Biochemist: The site on this DinB family protein is largely helical and mixes hydrophobic and aromatic side chains with charges of both signs. How does a 73-residue minibinder cover the greasy parts while accommodating the charged ones?

The target sequence is: MNPYLFHALETTPRLIRRAFDRIPVGSWDTPTHPDRFTPRQVVAHLLDWEPILRQRIQQAVDSPGSTLQVWDEGERAMTERYDEWDPVETLERWAEERSRTVGYLRSLGEEDWAREALHPERGTMSAADMANMLPCHDLYHLEQLTSFADALT

The starting binder is: MEYDEKGIDLTKHLLEFKEKFGVTPWELRTLVNVLEEEGNVDQEELQKAREVVEKLVEEAEEKGETSDHEFKI

Modelled complex:
Amino acid sequence: MNPYLFHALETTPRLIRRAFDRIPVGSWDTPTHPDRFTPRQVVAHLLDWEPILRQRIQQAVDSPGSTLQVWDEGERAMTERYDEWDPVETLERWAEERSRTVGYLRSLGEEDWAREALHPERGTMSAADMANMLPCHDLYHLEQLTSFADALT
Amino acid sequence: MEYDEKGIDLTKHLLEFKEKFGVTPWELRTLVNVLEEEGNVDQEELQKAREVVEKLVEEAEEKGETSDHEFKI
Repeated sequence: MNPYLFHALETTPRLIRRAFDRIPVGSWDTPTHPDRFTPRQVVAHLLDWEPILRQRIQQAVDSPGSTLQVWDEGERAMTERYDEWDPVETLERWAEERSRTVGYLRSLGEEDWAREALHPERGTMSAADMANMLPCHDLYHLEQLTSFADALT
Repeated sequence: MEYDEKGIDLTKHLLEFKEKFGVTPWELRTLVNVLEEEGNVDQEELQKAREVVEKLVEEAEEKGETSDHEFKI
């Protein structure tokens, strides 16, 4: 078990908000890198996927051996119309969804963490694997936003 | 090779993130920079982690790698 998991999960919403706050309104819809999400889309992506990622962990625990549903992230950004989301409200709502994720994970017993589901692209993943992937995904987007903000200055 | 709970090895967990989930050296450096600013982690552990992470960045740059990549979930 990763002893830093909960600290990371509880901290990254603040870190991502701080990185996003460095980006002026006029740059919210500029791609962070060629063919990558804009800052607005990054934070919308984080919110949109938080309950999905939490539900995947729930599925491994509740229905071990089952197959997870996957979506194309770029297609989802278009169908969910991320370009229309208000990033300030989005960041607030993401922190709330993250708190629900943390509350759920803290409720898990020792046997729950080892239960597995099948990710069609990544293979078999335990609840622990999926939980540990959350802060890694957060960090990817934190670096993405930080690099974009740094390039503006 | 016995560790007490207060001596948890930050560097070991950062390397596990890299190996298992594809976290890049630049992402790890961003994390170390943030942890240093927050002041919530033991300074000796931070110094060890920074030395390892800076070496990983140097090695990646020597291979011509960049921080741009996709993270699929």

Structural biologist: The complexes are models and the binding outcomes are predicted from them, so nothing here is measured. Each candidate is compared with the parent sequence, meaning the best design so far.

Biochemist: Does predicted binding survive the binder replacement H69I intact?

Structural biologist: No, it weakens. H69, in the binder's C-terminal loop, rests against the target's Y140 and forms a backbone hydrogen bond to it. Isoleucine only grazes that tyrosine and the bond is gone, perhaps because a branched side chain seats the loop less well than a flat ring.

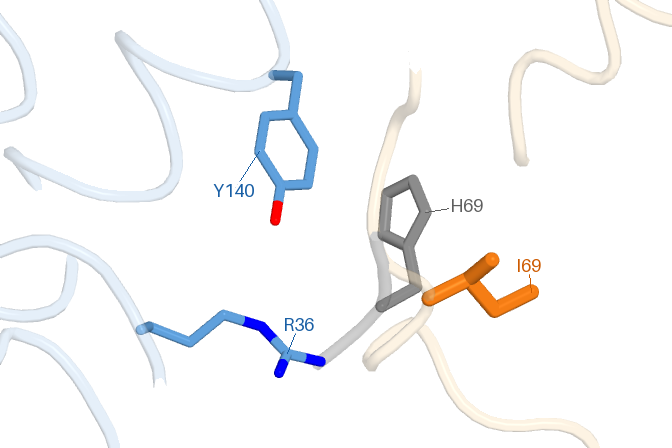
H69I near target R36 and Y140, with the old side chain gray, the new one orange and target residues blue. In every panel, a dashed line is a polar contact in that particular model; the text follows the consensus of the predictions, so the two can differ.

Biochemist: Is I8V/E38L expected to increase affinity?

Structural biologist: No, a large decrease is expected. In the parent sequence, loop residue I8 lies against target Y4, and E38 in the second helix forms salt bridges with target R14 and R18. The candidate cannot be placed reliably, so there are no new contacts to interpret, and neither replacement can be singled out.

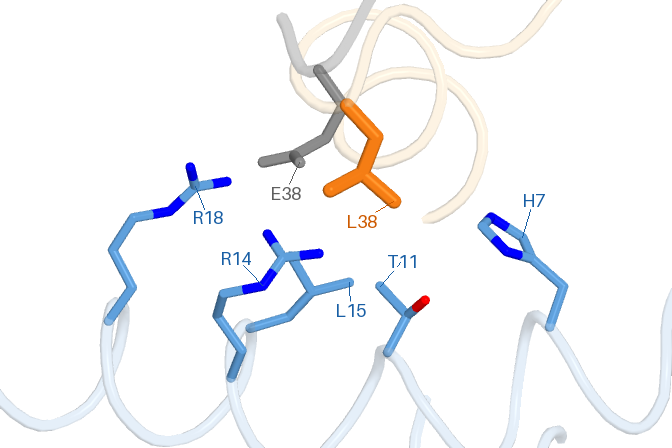
E38L laid onto the earlier pose, near target H7, T11, R14, L15 and R18.

Biochemist: Does T30R strengthen binding?

Structural biologist: Yes, it strengthens modelled binding. Threonine in the binder's second helix touches target L142 and E143. Arginine keeps both, reaches L139 and T146, and forms a salt bridge with E143. Its long stem probably suits the leucines while its charged tip suits the glutamate. T30R joins the parent sequence.

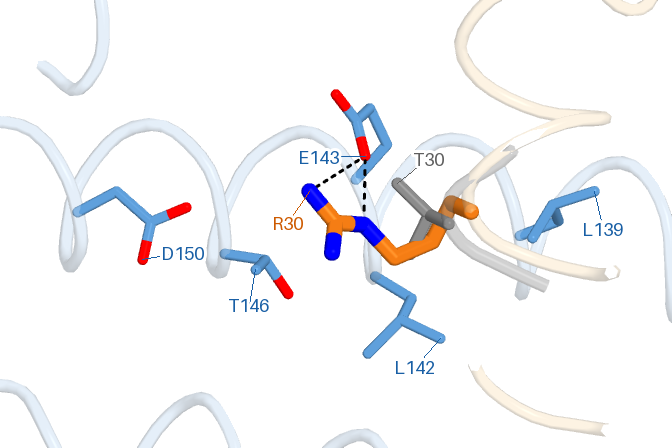
T30R among target L139, L142, E143, T146 and D150.

Biochemist: Verdict on E38S/Q47K?

Structural biologist: Strongly beneficial, by prediction. Position 38 exchanges a salt bridge with target R14 for contact with target H7, while position 47, in the third helix, has no lasting contact before or after. Binder V34 gains target A8 and T11, and binder F17 gains N132, although a few other contacts lapse. A smaller residue at 38 may let the helix settle differently, but the credit belongs to the pair, and both carry forward.

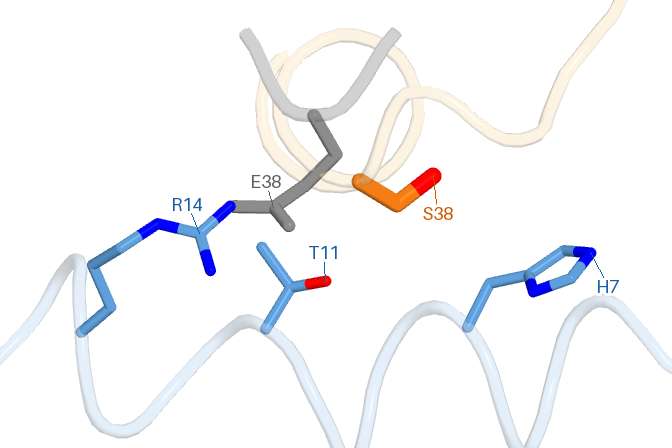
E38S near target H7, T11 and R14, with the old binder laid onto the new pose.

Biochemist: Which direction does affinity move with E37R/S38P?

Structural biologist: Sharply downward in the prediction. Binder E37 has a salt bridge with target R18, a backbone hydrogen bond to R14 and contact with L15. Arginine instead brings positive charge close to both target arginines. Proline at 38 loses the contact with target H7 and may strain the helix. Either could contribute.

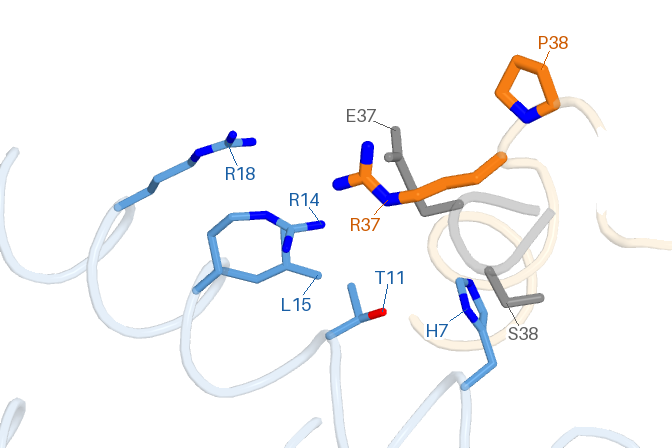
E37R/S38P near target H7, T11, R14, L15 and R18, with the old binder laid onto the new pose.

Biochemist: Does H13F lose or gain affinity relative to the parent sequence?

Structural biologist: It is predicted to lose affinity. H13, in the binder's first helix, hydrogen-bonds to target N2 and leans on Y4. Phenylalanine touches both but cannot make that bond. Binder L35 gains contact with target H7 and A8, apparently too little to compensate in this setting.

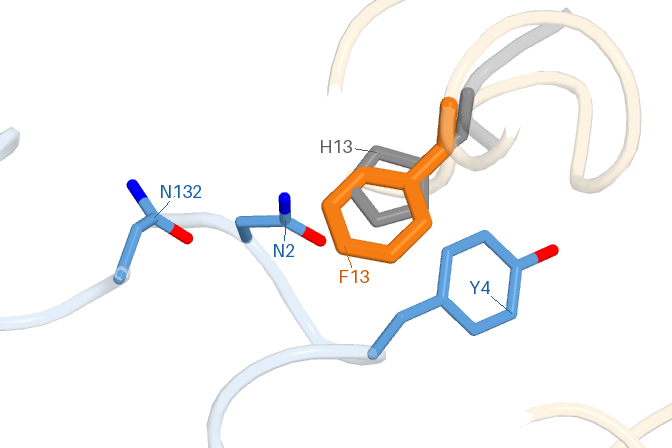
H13F beside target N2, Y4 and N132.

Biochemist: Does binding survive L10P intact?

Structural biologist: Yes, essentially intact in the model. Leucine and proline at this first-helix position both contact target Y4. Binder I8 loses that tyrosine while a few contacts appear elsewhere, so the changes may cancel. The parent sequence keeps leucine.

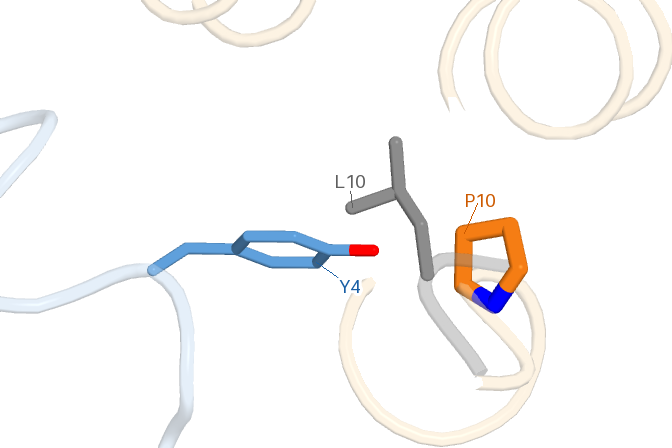
L10P next to target Y4.

Biochemist: Is H13F/V34G expected to increase affinity?

Structural biologist: Yes, an increase is expected. Binder F13 again gives up the hydrogen bond to target N2, but now touches L5 as well as N2 and Y4. In the second helix, V34 contacts target A8, T11, T12 and L15; glycine trades those for a backbone hydrogen bond to R14, and binder L31 gains A8.

Since H13F alone fares worse, V34G makes the difference in this background, possibly by letting the helix approach more closely. Its effect without F13 is unknown. Both replacements enter the parent sequence.

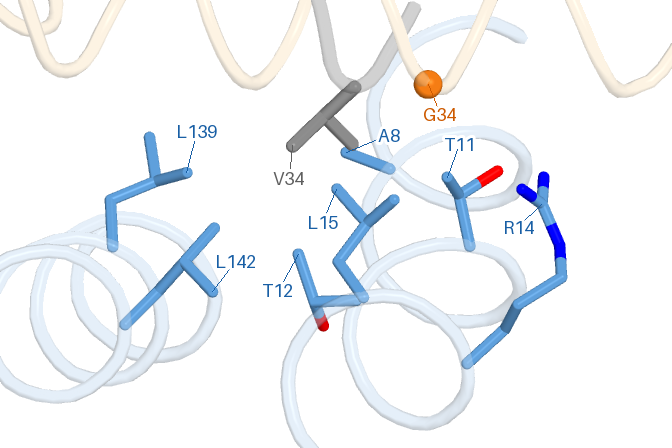
V34G near target A8, T11, T12, R14, L15, L139 and L142.

Biochemist: Does E5Q/E37R strengthen binding?

Structural biologist: No, predicted binding gets much weaker. Binder loop residue E5 contacts target P3 and hydrogen-bonds to H7, whereas glutamine lies against Y4. Position 37 loses its salt bridges with target R14 and R18, and the binder shifts, leaving R37 against T146 and paired with D150. Binder F13 loses target Y4 and L5. Charge repulsion is a plausible cause for both candidates with R37, though neither tests it alone.

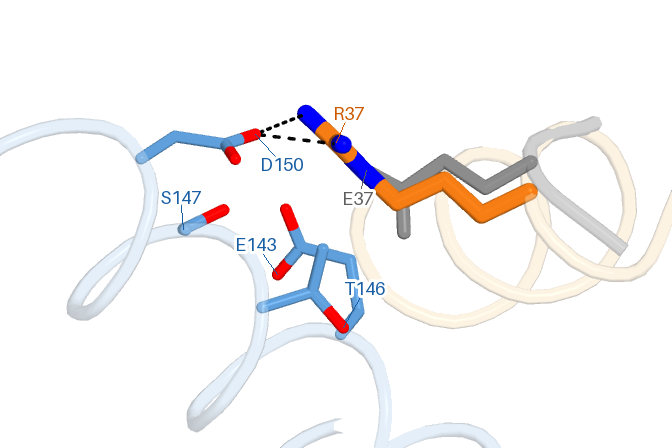
E37R near target E143, T146, S147 and D150, with the old binder laid onto the new pose.

Biochemist: Verdict on E27D?

Structural biologist: Highly detrimental, according to the model. E27, in the binder's second helix, lies against target L139 and E143. Aspartate keeps the charge but is one methylene shorter and holds no stable contact. The binder moves, losing contacts with target M1, Y4 and L5. This suggests that reach matters here, since charge alone is not enough.

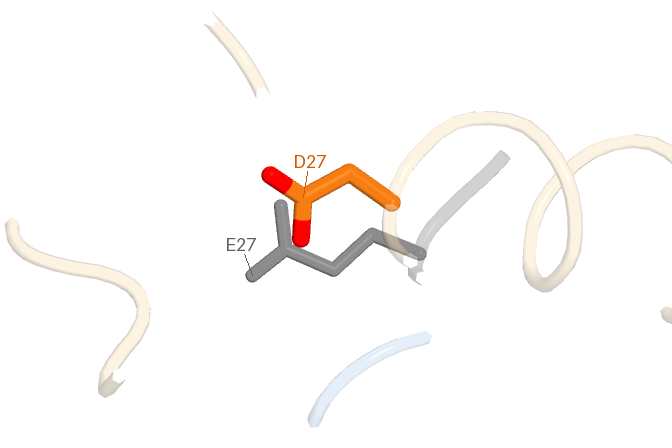
E27D with the old binder laid onto the new pose, where no target residue is close enough to draw.

Biochemist: Which direction does affinity move with F17L/N40R?

Structural biologist: The computed affinity moves steeply downward. F17, in the binder's first helix, spans target N132, P135 and C136, while leucine reaches only C136. In the binder's loop, N40 just brushes target H7; arginine makes fuller contact but sits near the like charge of R14. Reduced coverage and repulsion could both be responsible.

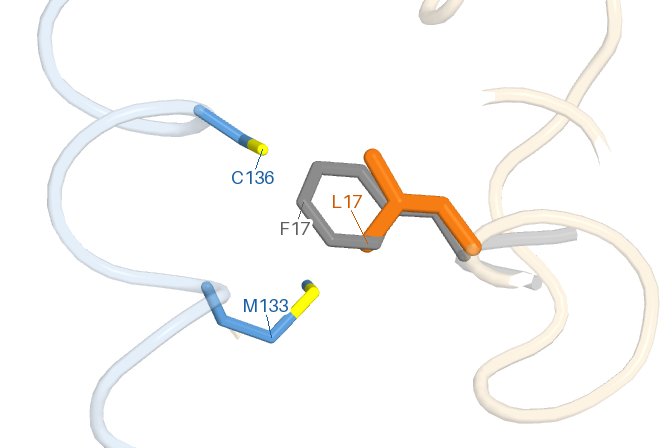
F17L near target M133 and C136, with the old binder laid onto the new pose.

Biochemist: Does E5L/I8Q lose or gain affinity?

Structural biologist: Neither is predicted. Binder E5 loses its hydrogen bond to target H7, and leucine only skims M1, N2 and P3. Binder I8 contacts target P3 and Y4, with a backbone hydrogen bond to Y4, while glutamine scarcely meets Y4. New contacts from binder F13 to target A8 and binder N40 to target H7 may offset these losses. The parent sequence stands.

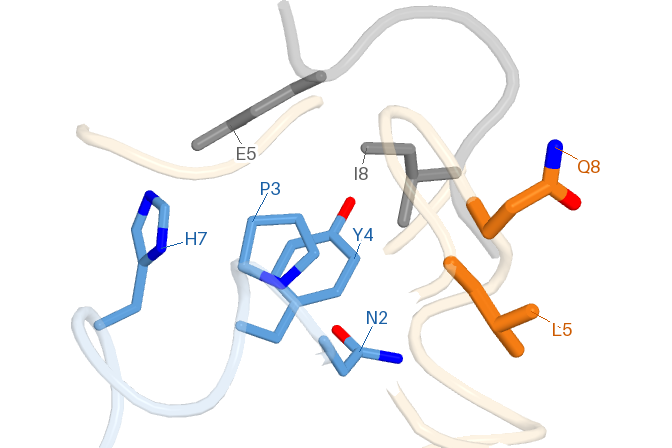
I8Q and E5L near target N2, P3, Y4 and H7.

Biochemist: Does binding survive F71N intact?

Structural biologist: No, it weakens drastically in the prediction. F71, in the binder's C-terminal loop, nestles against target M133, C136, H137 and Y140. With asparagine, no dependable pose emerges. A small polar amide presumably cannot substitute for a ring among these sulfur-containing and aromatic side chains.

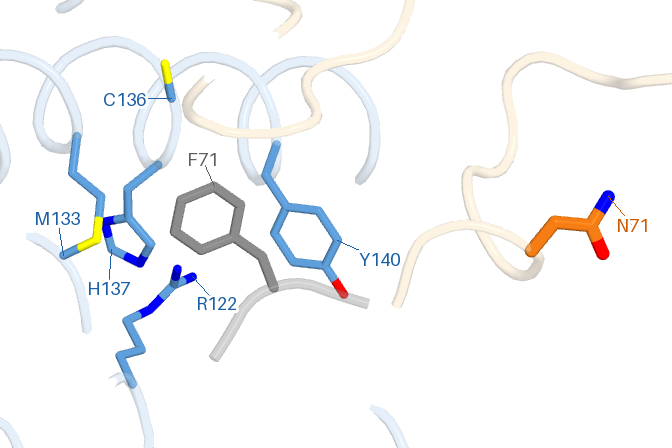
F71N laid onto the earlier pose, near target R122, M133, C136, H137 and Y140.

Biochemist: Is D9F/F17N expected to increase affinity?

Structural biologist: No, a large decrease is expected. Phenylalanine at binder loop position 9 lies against target Y4, which aspartate hardly reaches. But N17 retains none of the contacts with target N132, P135 and C136, and the binder shifts, with F13 leaving target Y4 and L5. Both candidates lacking F17 do badly, which suggests that the ring matters, although each carries a second replacement.

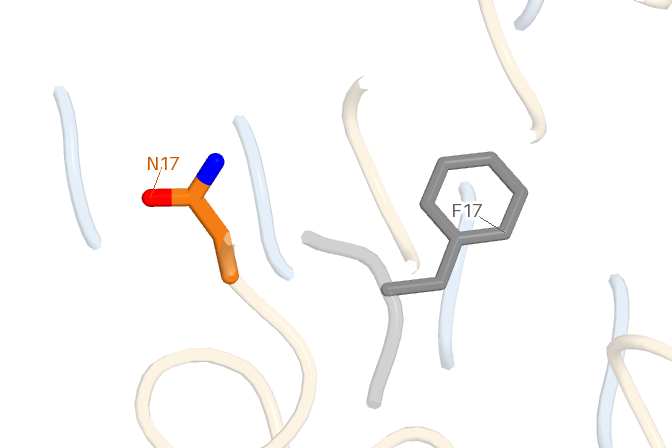
F17N with the old binder laid onto the new pose and no target residue near enough to draw.

Biochemist: Does L31P strengthen binding?

Structural biologist: No, modelled binding gets far weaker. Binder L31 bridges target A8 and L139, and the proline candidate has no trustworthy placement. Proline shortens the side chain and removes a backbone hydrogen-bond donor within the second helix, so it probably disturbs both packing and helix shape.

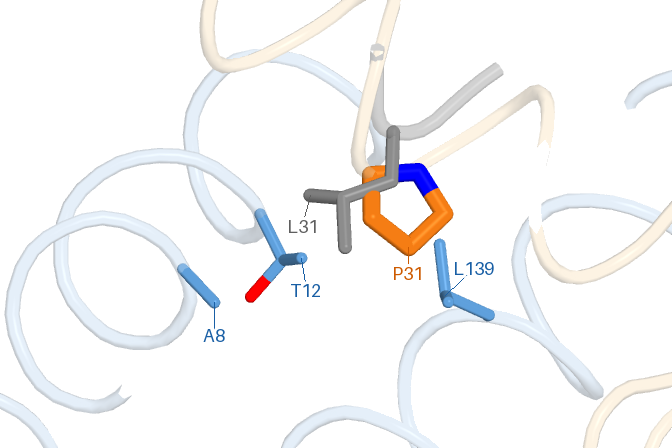
L31P laid onto the earlier pose, near target A8, T12 and L139.

Biochemist: Verdict on I8P/V23L?

Structural biologist: Severely detrimental, as predicted from the model. Binder I8 has its contacts with target P3 and Y4, and V23, in the loop between the first two helices, touches target C136. No convincing complex forms in the prediction. Proline might distort its loop or leucine might crowd C136, but the contacts cannot settle it.

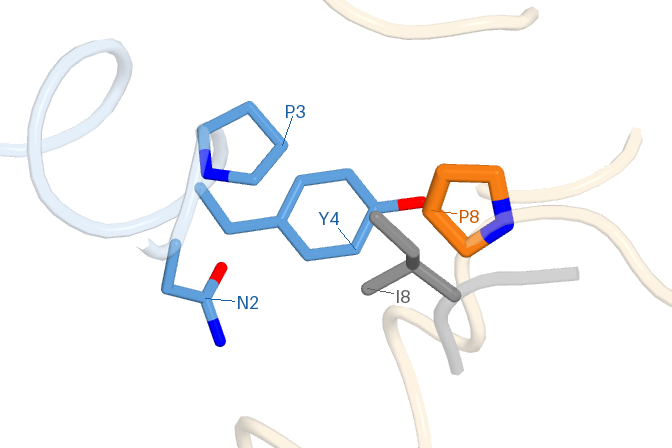
I8P laid onto the earlier pose, near target N2, P3 and Y4.

Biochemist: Which design comes out best overall?

Structural biologist: The one carrying H13F/T30R/V34G/E38S/Q47K. It is predicted to bind far better than the start, with a confidently modelled interface.

Its sequence is: MEYDEKGIDLTKFLLEFKEKFGVTPWELRRLVNGLEESGNVDQEELKKAREVVEKLVEEAEEKGETSDHEFKI

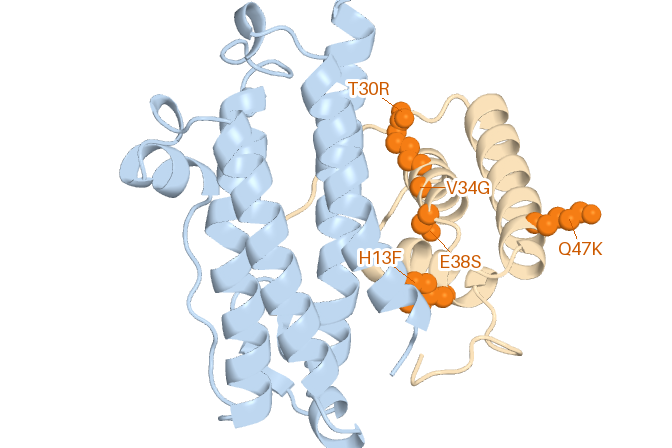
The whole final complex, with the target pale blue, the binder pale orange and side chains that differ from the start as orange spheres.

Biochemist: So what does this target want from a binder?

Structural biologist: The predictions favor hydrophobic coverage around target C136, with binder F71 the best-supported aromatic and F17 probably important too. Binder F21 shares that patch, and I73 sits among target H45, W49 and L53, but neither is varied. Histidine is preferred to isoleucine at binder position 69, beside target Y140.

Along the binder's second helix, they favor the reach of glutamate at 27, arginine at 30 to pair with target E143, leucine at 31, and an acid at 37 facing target R14 and R18. Glycine at 34 is favored together with F13, and serine at 38 together with K47. The binder's N-terminal region tolerates some changes, including L10P and E5L/I8Q.

The predictions argue against shortening E27, putting proline at 31 or replacing F71 with a small polar residue. With less certainty, because the replacements come in pairs, they also argue against shrinking F17 or placing positive charge near target R14 and R18.